# Side-chain swaps in a minibinder for a Desulfofervidus auxilii protein

The target is a dinitrogenase iron-molybdenum cofactor biosynthesis domain-containing protein from Desulfofervidus auxilii, possibly just one domain of it. The site spans helices and loops, including the C-terminal tail.

Target sequence: MVYYKKTIVGIPVFGNRVAPRFDCALKMLILEVENGKLLRQKEITLSWQNPLSIINQIRSMAVDVLICGAIPCFWMRVLTWHGIKIISWVSGEWQEVLNLFLKGKLVNGWPWHCQHRRRKRWGYKFN

Starting binder, 63 residues in three helices: MTMLDYFDMAYRKYARERDLAGALKLFDQIMAARPYVKPYEADRYEDILVDIVNLITKLQDEQ

All structures and changes in binding here are predictions, not measurements. Each candidate makes swaps in the binder and is compared with the parent sequence, the best so far.

## Arginine 44 to phenylalanine, aspartate 47 to glutamate

The starting binder has no reliable pose, so what comes of these swaps in its third helix?

Predicted binding is reduced, and both are dropped. The pose remains uncertain, leaving no contacts to explain why.

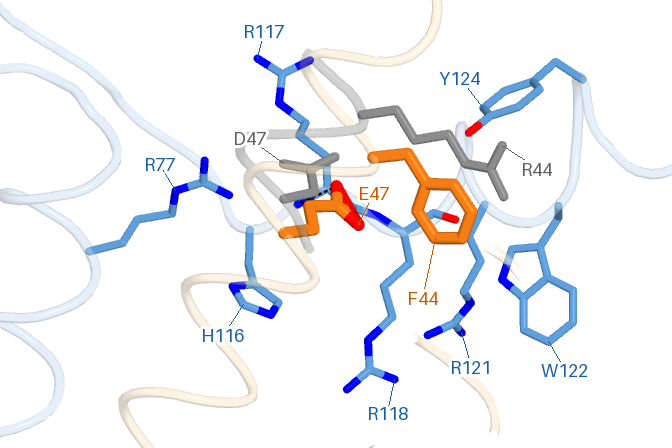
Phe44 and Glu47 with target Arg77, Arg117 and Trp122, showing old side chains in gray, new ones in orange and the target in blue. Dashes in these pictures mark polar contacts in a single prediction; the description keeps to bonds found in a majority of the models.

## Aspartate 8 to glutamate, leucine 49 to histidine

With their contacts still unknown, how do swaps in the first and third helices fare?

This candidate comes out behind in the prediction. It also lacks a dependable pose, so the cause is unclear.

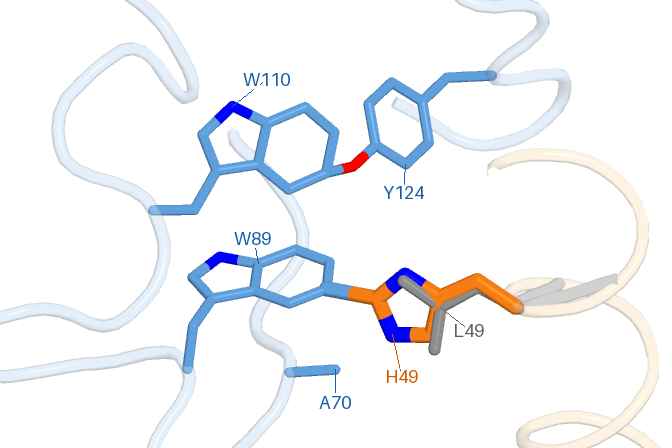
Leucine 49 to histidine with target Trp89 and Trp110, the old binder overlaid on the new pose.

## Arginine 34 to glutamate

What does reversing a charge in the unplaced binder's second helix do?

Predicted binding is improved, and this becomes the parent sequence. Binder Glu34 makes no lasting target contact, though extra negative charge may suit the arginine-rich target from a distance.

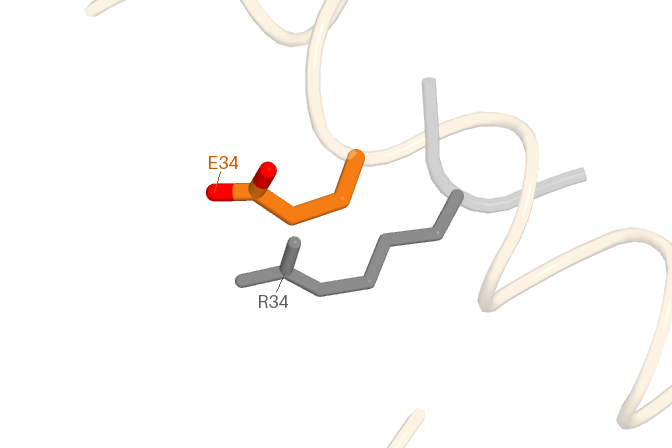
Arginine 34 to glutamate, with no target residue close enough to draw.

## Alanine 42 to proline, asparagine 54 to isoleucine, isoleucine 56 to valine

In the third helix, Ala42 has no steady partner, while Asn54 rests on target Trp81 and Ile56 on target Leu52. What follows from changing all three?

Predicted affinity is much higher, and all three are kept. The pose shifts, but each position keeps its partner or lack of one. Greasy isoleucine plausibly suits tryptophan's ring better than asparagine does, although no swap can take sole credit.

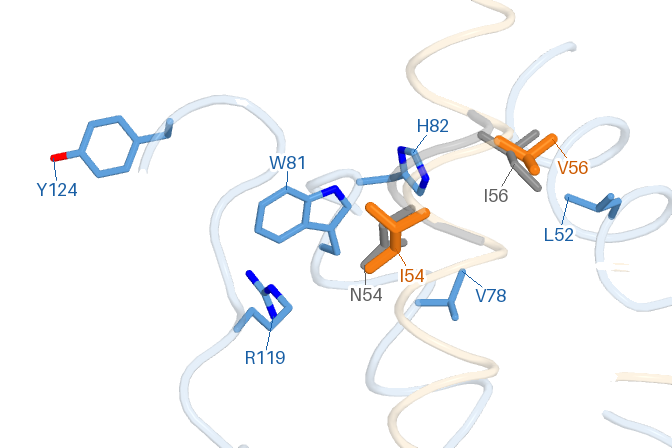
Ile54 and Val56 with target Leu52, Val78 and Trp81.

## Arginine 12 to alanine, aspartate 28 to asparagine

Does it matter if these first- and second-helix residues, neither steadily touching the target, lose their charges?

The candidate comes out ahead in the prediction and becomes the parent sequence. In a shifted pose, binder Ala12 meets target Tyr124, and binder Leu55 and Lys58 reach target Phe126; Asn28 stays clear. Shrinking the arginine may let the aromatic tail settle closer, but the swaps are not separated.

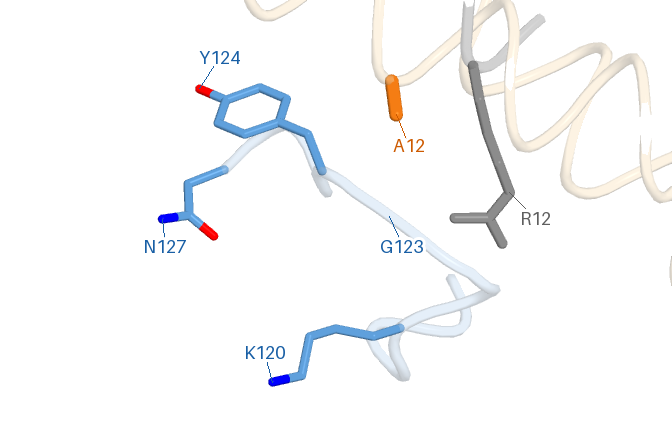
Arginine 12 to alanine with target Lys120, Tyr124 and Asn127.

## Arginine 44 to glutamate

Binder Arg44 has no regular partner. What if its charge is reversed?

Predicted binding is essentially unchanged, so the parent sequence stays. Glu44 grazes target Arg119, and binder Asp5 gains a salt bridge to target Arg121. These pairings may be too exposed to add much.

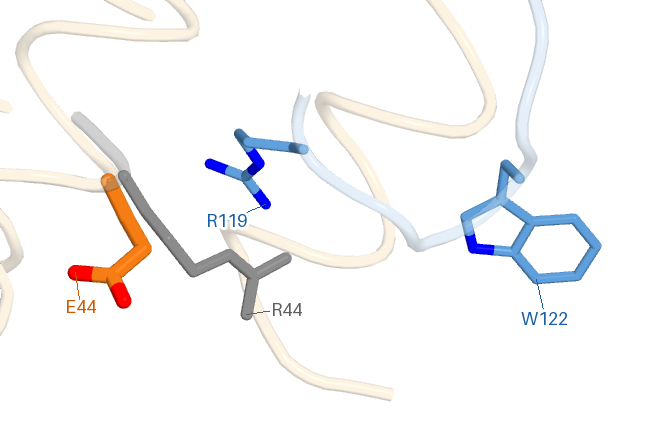
Arginine 44 to glutamate with target Arg119 and Trp122.

## Arginine 18 to lysine, aspartate 47 to glutamate, aspartate 51 to proline

The binder's loop residue Arg18 lies against target Phe126, Asp47 bridges target Arg77 and Arg117, and Asp51 brushes target Arg121. How does this trio fare?

Predicted affinity is much lower, and the swaps are discarded. Lys18 loses its contact, and Pro51 meets target Trp122. Glu47 keeps target Arg77, trades Arg117 for Arg118 and hydrogen-bonds to the Arg121 backbone. A mid-helix proline could distort the main binding helix, though any of the three may contribute.

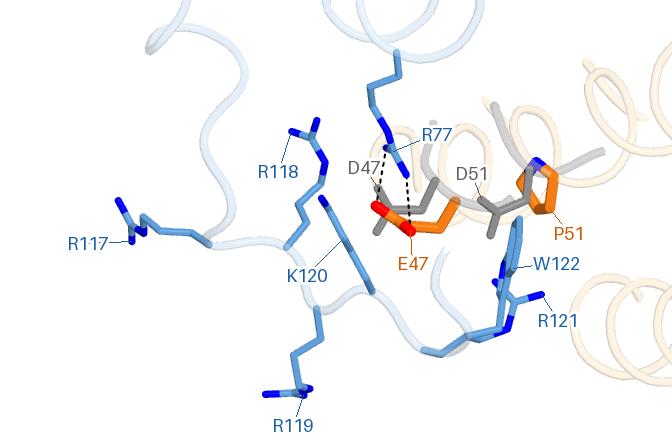
Glu47 and Pro51 with target Arg77, Arg117, Arg118 and Trp122.

## Aspartate 51 to threonine, lysine 58 to phenylalanine

Binder Asp51 skims target Arg121, and Lys58 lies against target Trp81 and Phe126. What happens with uncharged replacements?

Predicted binding is greatly reduced, and neither is kept. The binder no longer docks reliably, so contacts offer no explanation and either swap could be responsible.

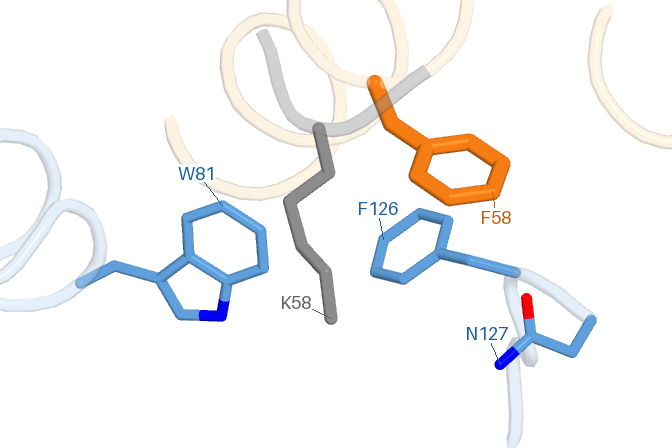
Lysine 58 to phenylalanine with target Trp81, Phe126 and Asn127.

## Valine 56 to isoleucine

Binder Val56 sits against target Leu52. Does restoring the original residue matter?

Predicted affinity is about the same, and valine stays. Ile56 touches the same leucine, while binder Glu46 gains a salt bridge to target Arg117. Either branched side chain seems to fit, suggesting that the earlier large gain came from position 42, position 54 or both.

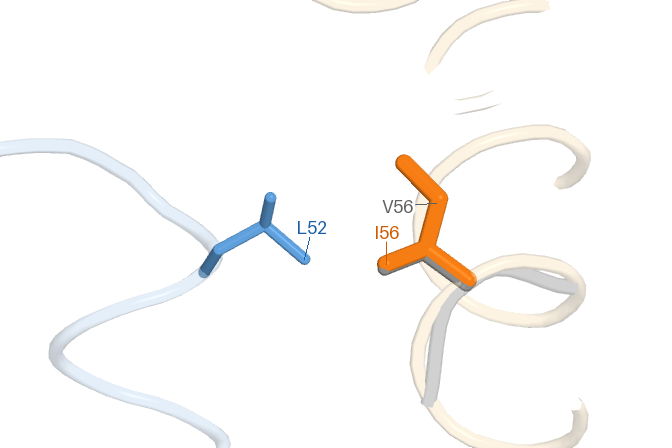
Valine 56 to isoleucine with target Leu52.

## Aspartate 5 to glutamate

What does lengthening this first-helix acid, which has no steady partner, do?

Predicted binding is effectively unchanged, and the swap is set aside. Glu5 keeps the charge and likewise makes no lasting contact.

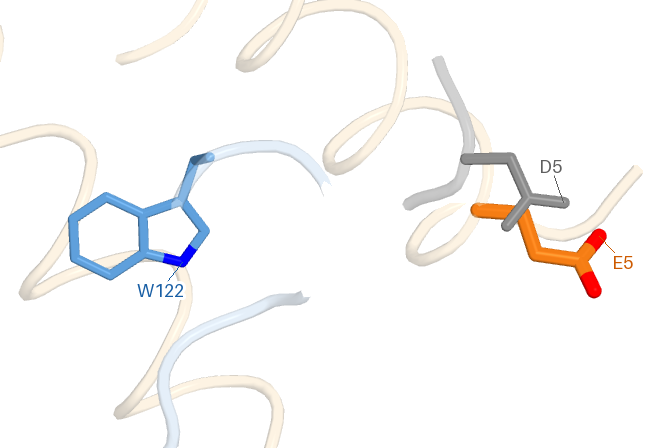
Aspartate 5 to glutamate with target Trp122.

## Methionine 1 to proline, aspartate 8 to glutamate, isoleucine 54 to leucine

Binder Met1 has no stable contact, Asp8 forms a salt bridge with target Arg121, and Ile54 rests on target Trp81. How do the replacements compare?

The candidate comes out about level in the prediction and is not adopted. The pose shifts, with Pro1 and Glu8 both free and Leu54 touching target Val78 and Trp81. Binder Val53 leaves target Phe74, and binder Leu55 and Lys58 leave target Phe126. Leucine may preserve the greasy contact that position 54 needs.

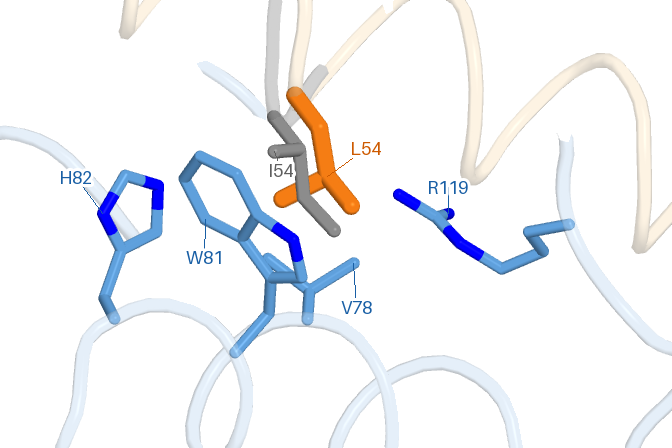
Isoleucine 54 to leucine with target Val78, Trp81 and His82.

## Isoleucine 54 to threonine, threonine 57 to valine

Binder Ile54 leans on target Trp81, and Thr57 hydrogen-bonds to target His82. What if the hydroxyl moves from one position to the other?

Predicted affinity is lower, so both are dropped. Thr54 touches target Trp81 and His82, while Val57 meets target Arg59 and His82 without the hydrogen bond. Some packing on target Cys73, Phe74 and Phe126 also disappears. The lost bond, the more polar position 54, or both could be the cause.

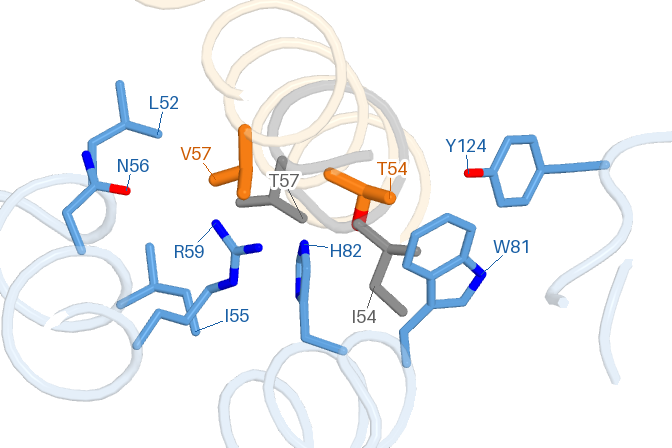
Thr54 and Val57 with target Arg59, Trp81 and His82.

## Aspartate 43 to asparagine, glutamate 46 to glutamine, valine 53 to alanine

Binder Asp43 pairs with target Arg117, Glu46 pairs with target Arg77 while touching Cys73 and Phe74, and Val53 covers target Phe74 and Val78. What do two amides and a smaller side chain do?

This candidate falls behind in the prediction and is discarded. Asn43 loses contact, Gln46 only grazes its partners, and Ala53 keeps just Phe74. Other contacts rearrange, including a new bridge from binder Asp51 to target Arg117. That apparently cannot offset two lost salt bridges and thinner packing.

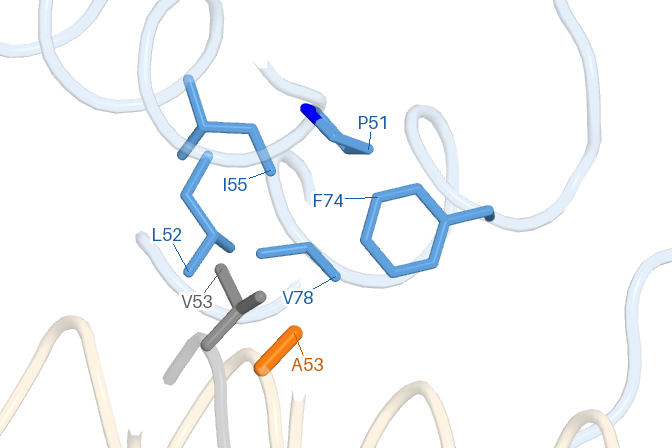
Valine 53 to alanine with target Phe74 and Val78.

## Aspartate 47 to threonine

Binder Asp47 forms salt bridges with target Arg77 and Arg117. What does a neutral residue do here?

Predicted binding is sharply reduced, and aspartate stays. Thr47 offers only a hydrogen bond to Arg77. Binder Glu46 gains a bond to target Phe74's backbone, but binder Arg44 approaches the like-charged target Arg119. This lone swap suggests that the arginine pair needs an acid. Length may count too, since both candidates with Glu47 also lose in the prediction, albeit with other swaps.

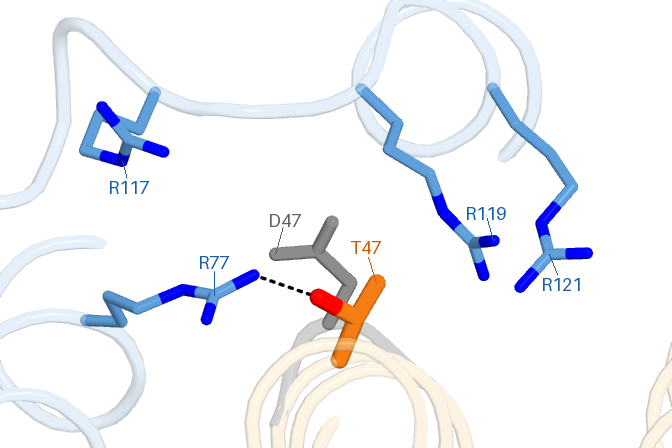
Aspartate 47 to threonine with target Arg77, Arg117 and Arg119.

## Tyrosine 11 to arginine, phenylalanine 27 to isoleucine, arginine 44 to glutamate

Binder Tyr11 brushes target Tyr124, Lys125 and Phe126, Phe27 covers target Asn50, Pro51 and Leu52, and Arg44 is free. How does this combination fare?

Predicted affinity is far lower, and the parent sequence stands. Arg11 and Glu44 make no steady contact, and Ile27 keeps only Leu52. The pose shifts, bringing binder Pro39 to target Pro72 and Cys73 and taking binder Leu55 and Lys58 off target Phe126. Glu44 alone makes little predicted difference, so suspicion falls on the other swaps, perhaps the arginine beside the positively charged tail.

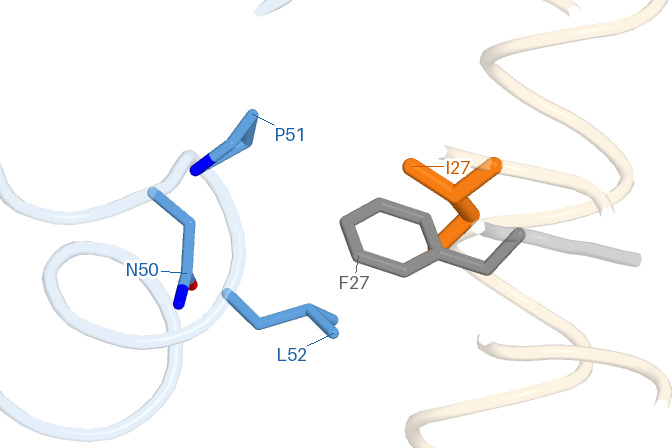
Phenylalanine 27 to isoleucine with target Asn50, Pro51 and Leu52.

## Aspartate 8 to serine, phenylalanine 27 to serine, leucine 49 to methionine

Binder Asp8 pairs with target Arg121, Phe27 covers target Asn50 through Leu52, and Leu49 touches target Phe74. What results from replacing them?

Predicted binding is roughly unchanged, and the swaps are not kept. Ser8 lets go, Ser27 skims Leu52, and Met49 retains Phe74. Binder Met31 and Val53 gain target Asn50 and Ile55 respectively, perhaps compensating, while binder Leu55 and Lys58 leave target Phe126. Phe27 thus seems dispensable, pointing toward Arg11 in the previous candidate's loss.

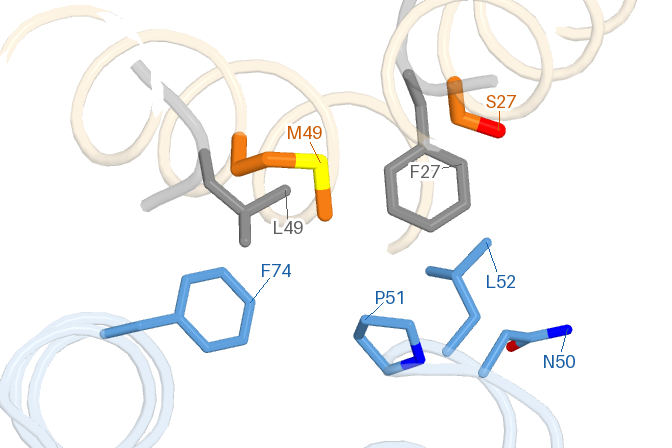
Ser27 and Met49 with target Pro51, Leu52 and Phe74.

## What the target wants

The best design carries Ala12, Asn28, Glu34, Pro42, Ile54 and Val56. It has a confidently modelled interface and comes out far ahead of the start in the prediction.

Final sequence: MTMLDYFDMAYAKYARERDLAGALKLFNQIMAAEPYVKPYEPDRYEDILVDIVILVTKLQDEQ

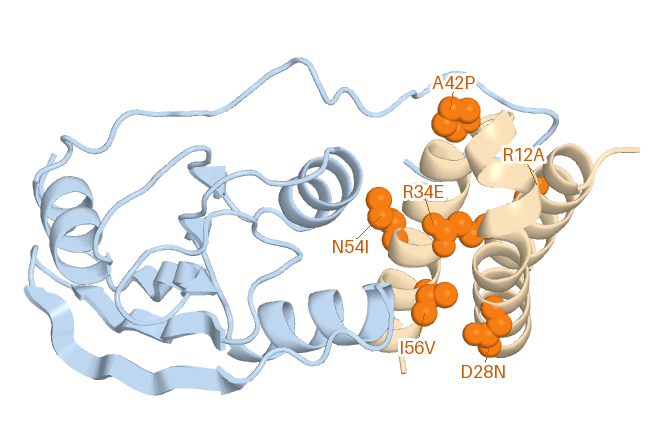
The final complex, with the target pale blue, the binder pale orange and changed side chains as orange spheres.

The predictions favor a third helix with acidic, greasy and polar stretches. Binder Asp43, Glu46 and, most clearly, Asp47 meet target Arg77 and Arg117. Hydrophobic residues at binder positions 49, 50, 53, 54 and 56 cover target Phe74, Val78, Trp81 and Leu52, with isoleucine or leucine at 54. Binder Thr57, Gln60 and Asp61 make polar contacts with target His82, Asn56 and Arg59 respectively. Small Ala12 and Ala15 on the first helix accommodate target Tyr124.

Binder positions 5, 8 and 27 appear more forgiving in the final design. The predictions argue against neutralizing the third helix's acids, especially Asp47. Proline at 51, phenylalanine at 58 and arginine at 11 also warrant caution, though each appears only alongside other swaps.